# Mutating a minibinder against the SPP1 head-tail adaptor

The starting design is a 67-residue minibinder that lays two helices across the strands of its target, the head-tail adaptor listed as bacteriophage SPP1, from an uncultured Caudovirales phage. The structures and binding outcomes here are all computed, not measured.

Target, possibly one domain of the protein: MRPVSIGVEPTAATLTTVYTVPTGYYAKMNLMYIHNAGSGSKYITVQWIDTSASATHDILNQYSMNAKTYLQFNGGAYIVLEEGDQIKIETESGSVFTFLATFEETGLTRQ

Starting design: MSEAERMLEMFKNMVRQIIEMFRGRMSKEAIRRMAAVMLRSLRYQGASPEQLQELTDFVEEQIREMN

A model of the two together, with the target as the first chain:
């Protein structure tokens, strides 16, 4: 098992890949932290790209956050990501957000 | 307590939780990368230079204790 953290201040209005599960691993996203660091209410979309199912799942779909507020998800509500799955984010035009997540990568046993 | 003070305490607790979750196996670089984002959040929230230094010192102490 190998811990990974990512943190970004994303470019607004830009769908950005912030994490891709490396070849040979599966991953658990253990923590997600989102801060609307700006002065107005702005929205954020967080997507799980499920490559094995060829599907996109919205963890948050244009979720509106008041200025200077934050959200934290940890512990009991993690997502299992398969090899090659991705986390993408897109924030509203004119927004200032910070985004942080941690993952636990586990090497695939023989299958 | 100010919002910056609340956020500072929340980040300290988050660092403790992450280190415990991974049993101290998280790399120093990963923890510092995480802290950089936390510091950005604190700055946006109006944290004083002293508050920013407090988180920085806390994070470096946690890193030192991991080994």
């Amino acid at each position: 098992m190998r811990p990974v953290s990512i943190g970004v201040e994303p470019t607004a209005a830009t769908l950005t890949t912030v994490y891709t599960v490396p070849t040979g691993y599966y991953a658990k996203m253990n923590l997600m932290y989102i801060h609307n660091a700006g002065s107005g209410s702005k929205y954020i979309t967080v997507q799980w790209i499920d490559t094995s199912a060829s599907a996109t799942h919205d963890i948050l779909n244009q979720y509106s956050m008041n200025a200077k507020t934050y959200l934290q998800f940890n512990g009991g509500a993690y997502i299992v990501l398969e090899e090659g799955d991705q986390i993408k984010i897109e924030t509203e035009s004119g927004s200032v957000f910070t985004f942080l997540a941690t993952f636990e990568e586990t090497g695939l046993t023989r299958q | 307590m100010s919002e910056a003070e609340r956020m500072l305490e929340m980040f300290k607790n988050m660092v403790r939780q992450i280190i415990e979750m991974f049993r101290g196996r998280m790399s120093k670089e990963a923890i510092r990368r995480m802290a950089a984002v936390m510091l950005r959040s604190l700055r946006y929230q109006g944290a004083s230079p002293e508050q920013l230094q407090e988180l920085t010192d806390f994070v470096e102490e946690q890193i030192r204790e991991m080994n």

The binder's first helix runs from the target's H35 and Y70, past Y33 and L31, to P3 and T102. Its second helix returns over the target's S5, G7 and L100 toward E9 and K68. Each mutant is made from the running best, initially this design, and compared with it.

1. F to L at position 11 changes a first-helix residue that rests against the target's Y33. Is the mutant predicted to gain or lose affinity? It gains a great deal and becomes the running best. L11 still touches Y33, while the binder's S41 now also leans on that ring and its Q17 hydrogen-bonds to the target's Q72. The smaller side chain may let the helices settle more snugly.

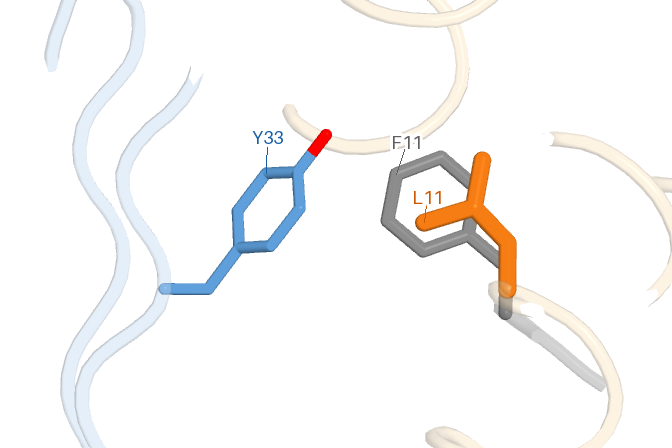
F to L at position 11 beside the target's Y33, with the old side chain gray, the new one orange and target residues blue. These views use one predicted model apiece and draw its polar contacts as dashes; the text counts only contacts that most of the models share.

2. V to Y at position 37 enlarges a second-helix residue lying over the target's G7. Does this leave predicted affinity intact? Yes, it is about the same, and V stays. The ring reaches the target's V8 and L100 too, and the binder's M26 meets S5, but its Y44 loses touch with T98. The gains and the loss may cancel.

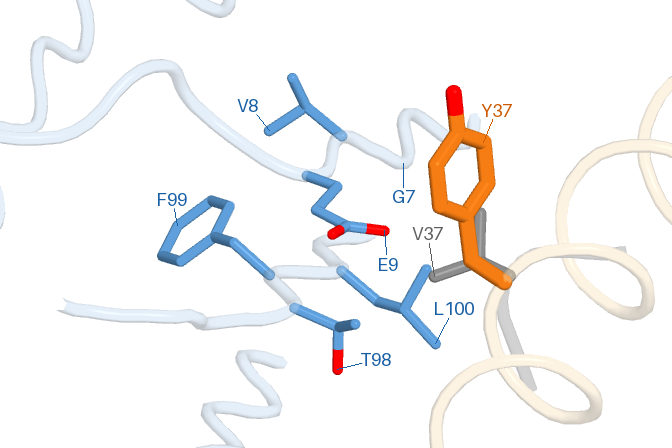
V to Y at position 37, with the target's G7, V8 and L100.

3. S to D at position 41 alters a second-helix residue that hydrogen-bonds to the target's Y33, H35 and T98. Does it compromise predicted recognition? Yes, severely. The mutant has no reliable modeled placement, so its contacts are unknown. Serine's small hydroxyl can both donate and accept hydrogen bonds, whereas aspartate probably buries a charge in a tight space.

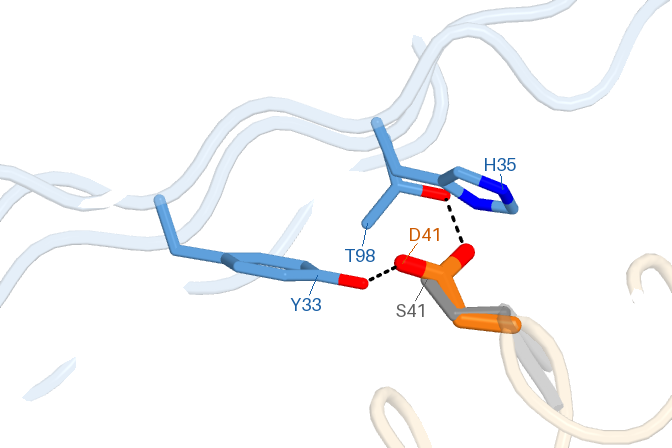
S to D at position 41, with the target's Y33, H35 and T98.

4. M to R at position 14 replaces a first-helix side chain nestled among the target's L31, Y33 and Q72. Is this mutant predicted to be the better binder? No, it is far worse, and how it would dock is uncertain. A likely reason is that this largely hydrophobic patch cannot make up for stripping water from arginine's charge.

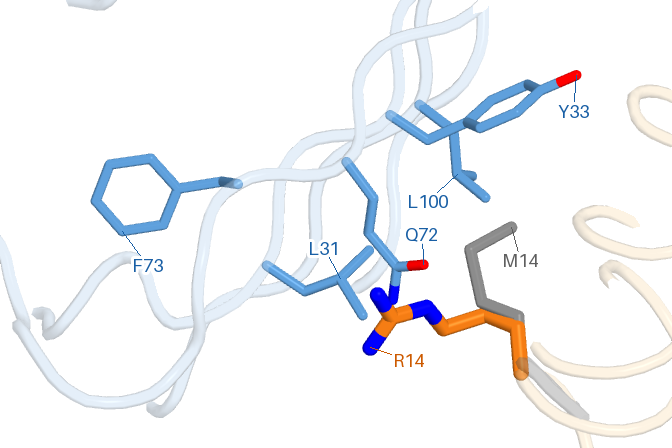
M to R at position 14, laid onto the earlier design's pose, with the target's L31, Y33 and Q72.

5. Y to H at position 44 shrinks a second-helix ring that hydrogen-bonds to the target's E9 and lies against E9, A37, V96 and T98. True or false: the mutant is expected to outperform the running best. False, it underperforms. H44 keeps the E9 bond, a backbone bond to the target's K68 and contact with A37, but the other packing goes, as does the bond from the binder's Q45 to the target's H35. Histidine seems too small to cover this surface.

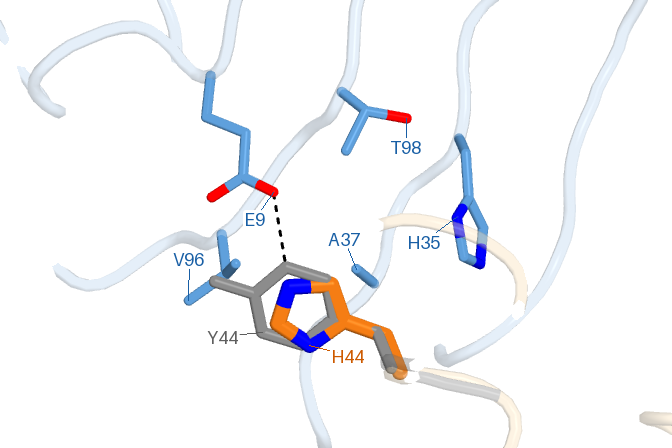
Y to H at position 44, with the target's E9, A37, V96 and T98.

6. I is the new residue in M to I at position 7, where the first helix touches the target's H35. Is this a predicted gain-of-affinity mutation? No, it reduces affinity sharply. I7 meets the target's Y70 instead, and the binder's S41 loses its hydrogen bond to T98. Isoleucine branches next to the backbone and probably lacks methionine's flexible reach.

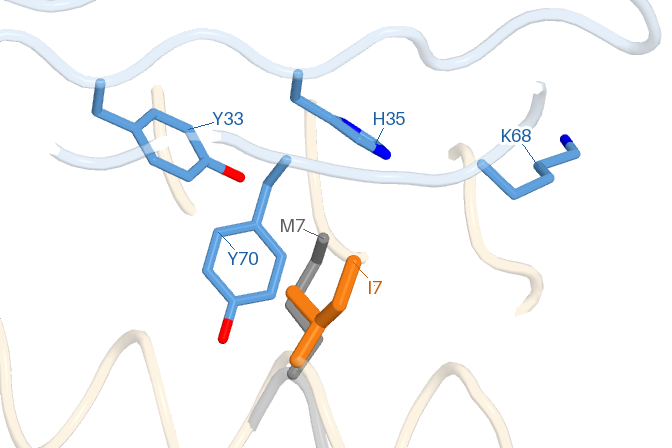
M to I at position 7, with the target's H35 and Y70.

7. L to I at position 11 reshapes the side chain touching the target's Y33 without changing its size. Does the mutant gain or lose predicted affinity? It loses affinity. I11 makes no consistent contact with the target. Since leucine beats both phenylalanine and isoleucine, shape appears to matter here as well as hydrophobicity.

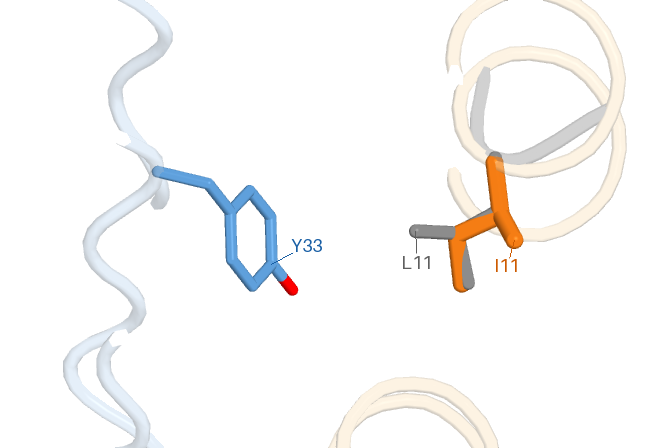
L to I at position 11, with the target's Y33.

8. R to Q at position 25 removes a charge from the binder's connecting loop, where it only grazes the target's M1 and P3. Is predicted affinity left intact? Yes, it hardly moves, and R stays. Q25 settles against P3, but this edge position seems to contribute little with either residue.

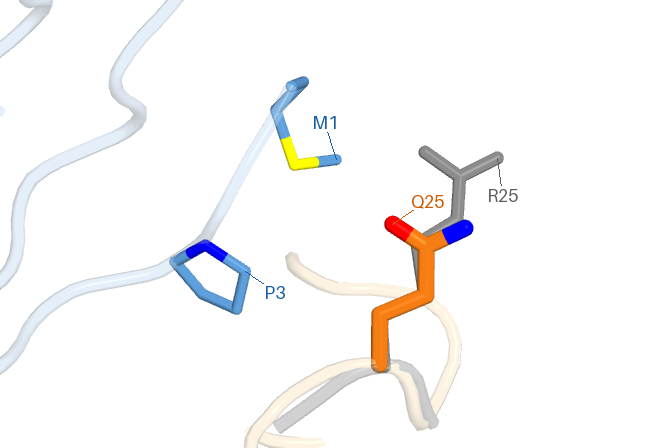
R to Q at position 25, with the target's M1 and P3.

9. F to W at position 22 enlarges a ring at the end of the first helix that contacts the target's P3, T102, F103 and E104. Is recognition expected to suffer? Yes, it is compromised. W22 holds on to P3 and E104 but loses T102 and F103, suggesting that the double ring is too bulky to seat as closely.

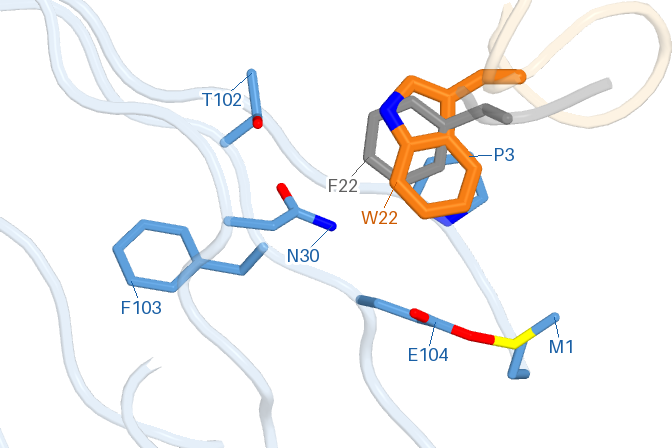
F to W at position 22, with the target's P3, T102, F103 and E104.

10. Q to R at position 45 changes a second-helix residue that hydrogen-bonds to the target's H35 and to the backbone of K68, while lying along that lysine. Is the mutant predicted to bind better? No, it is far worse, and no trustworthy bound arrangement emerges. Arginine probably cannot reproduce the amide's bonds, and it would bring a positive charge close to another.

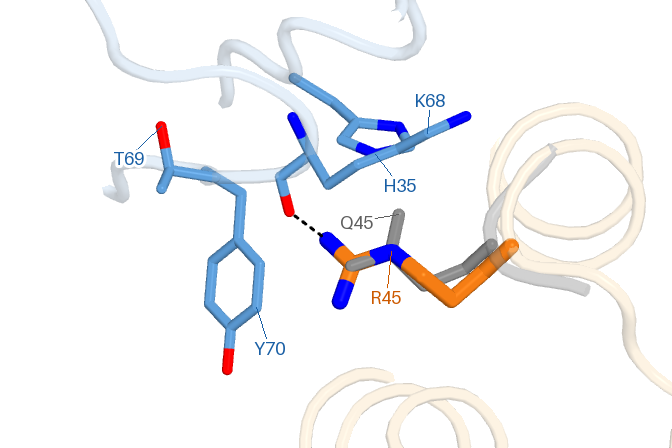
Q to R at position 45, with the target's H35 and K68.

11. Y to G at position 44 removes the side chain spanning the target's E9, A37, V96 and T98. True or false: this mutant is predicted to beat the running best. False, it falls behind. Only the backbone bond to the target's K68 survives here, and the binder's Q17 and S41 lose their bonds to the target's Q72 and T98. The missing ring is the likely cause, though glycine may also loosen the helix.

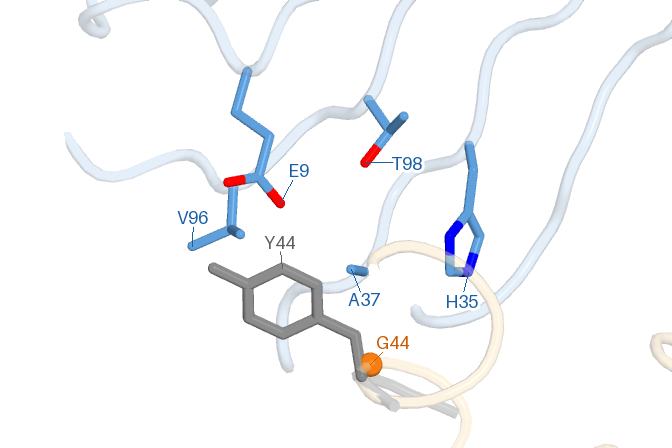
Y to G at position 44, with the target's E9, A37, V96 and T98.

12. M to T at position 7 puts a short polar residue where methionine reaches the target's H35. Does this mutation raise predicted affinity? No, it lowers it greatly. Like isoleucine, T7 touches the target's Y70 instead, and the binder's S41 and Y44 lose their bond and packing, respectively, with T98. Both replacements branch beside the backbone, which suggests a need for a long, unbranched chain.

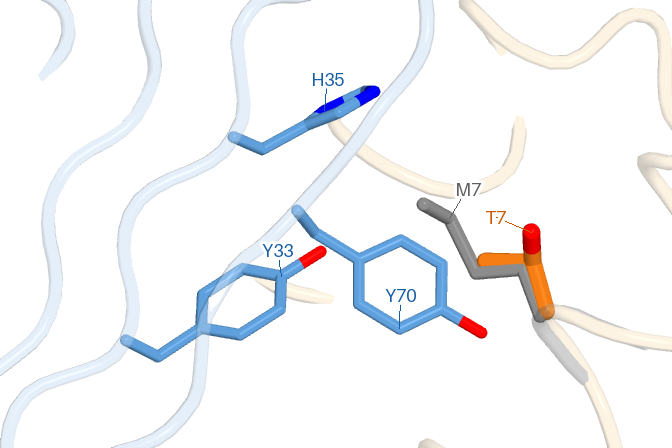
M to T at position 7, with the target's H35 and Y70.

13. M to D at position 10 adds a charge where the first helix meets the target's Y33 and Y70. Is affinity predicted to rise or fall? Neither, and M stays. D10 gives up Y33 but still touches Y70 and now hydrogen-bonds to it. The new bond plausibly offsets the lost packing.

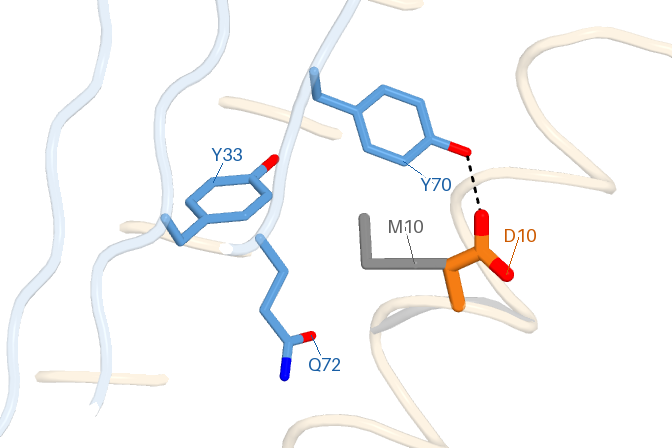
M to D at position 10, with the target's Y33 and Y70.

14. Y to F at position 44 deletes just the hydroxyl that bonds to the target's E9. Does predicted affinity remain intact? No, it drops. F44 retains the packing against the target's E9, A37, V96 and T98 and the backbone bond to K68, so the lost hydrogen bond is the likely cost. Together with the histidine mutant, this suggests that both tyrosine's ring and its hydroxyl matter.

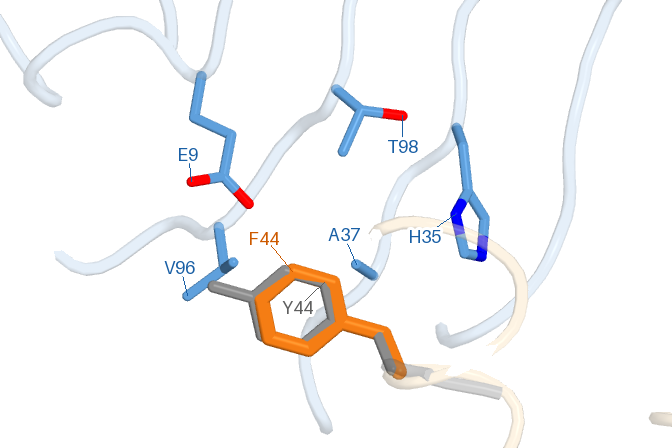
Y to F at position 44, with the target's E9, A37, V96 and T98.

15. M to F at position 10 sets a ring where methionine touches the target's Y33 and Y70. Does this compromise modeled recognition? No, recognition improves, and the mutant becomes the running best. F10 keeps both tyrosines and reaches the target's Q72, while the binder's M7 gains a backbone hydrogen bond with Y70. Aspartate merely breaks even here, so broader aromatic contact probably supplies the gain.

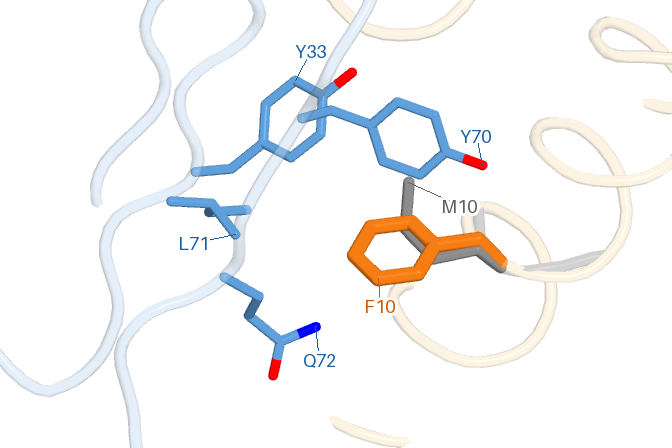
M to F at position 10, with the target's Y33, Y70 and Q72.

16. F to Y at position 22 adds a hydroxyl to the ring lying among the target's M1, P3, T102, F103 and E104. Is this the better predicted binder? Yes, and it takes over as the running best. Y22 loses M1, keeps the rest and hydrogen-bonds to the target's N30 and T102, while the binder's M26 gains contact with S5 and T102. Unlike tryptophan, tyrosine seems to preserve the fit while reaching polar partners.

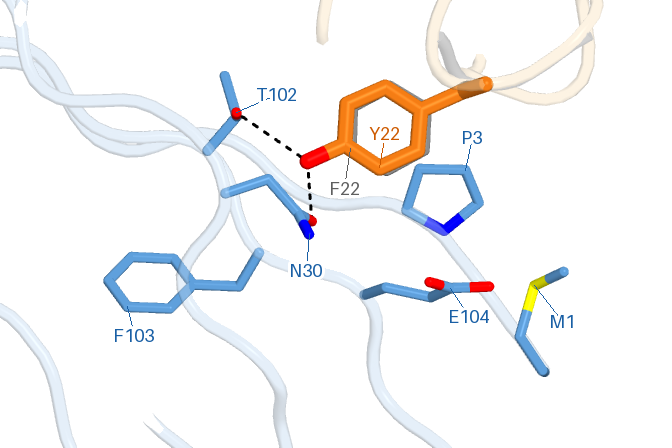
F to Y at position 22, with the target's P3, N30, T102, F103 and E104.

17. A to K at position 30 lengthens a second-helix residue whose backbone hydrogen-bonds to the target's S5. True or false: the mutant is expected to outperform the running best. False, the two roughly tie, and A stays. K30 keeps the bond and adds contact with the target's V4. A backbone bond depends little on the side chain, which may explain the tolerance.

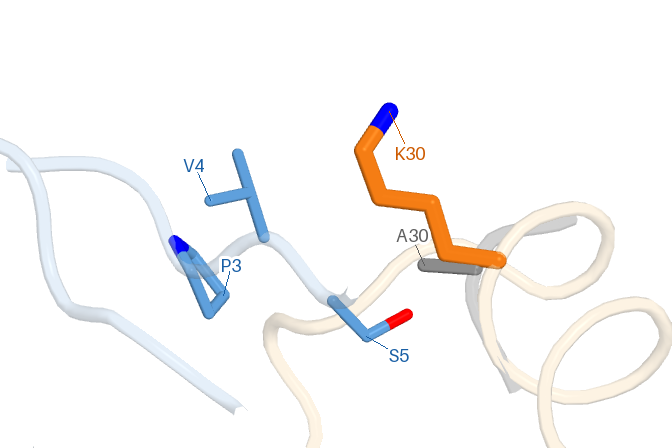
A to K at position 30, with the target's V4 and S5.

The best design overall carries F to L at position 11, M to F at position 10 and F to Y at position 22. Its interface is modeled with confidence, and it is predicted to bind far better than the start.

Final design: MSEAERMLEFLKNMVRQIIEMYRGRMSKEAIRRMAAVMLRSLRYQGASPEQLQELTDFVEEQIREMN

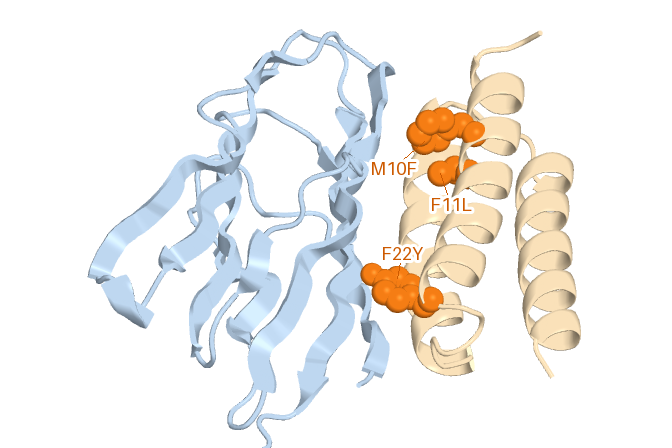
The final complex, with the target pale blue, the binder pale orange and side chains that differ from the start as orange spheres.

What does this target want? Along the binder's first helix, the predictions favor well-fitted hydrophobic side chains over the target's L31, Y33, H35 and Y70: flexible methionine at 7 and 14, phenylalanine at 10 and leucine at 11. At 22 they favor tyrosine, which combines packing with bonds to the target's N30 and T102.

On the second helix, they favor keeping a small hydroxyl at 41 for the target's Y33, H35 and T98, tyrosine at 44 for E9 and its neighbors, and an amide at 45 for H35 and K68. Binder positions 25, 30 and 37 tolerate the changes tried, but extra contact there brings no predicted gain.

The predictions argue against the charged replacements at 14, 41 and 45, branching beside the backbone at 7 or 11, tryptophan at 22, and giving up either the ring or the hydroxyl at 44.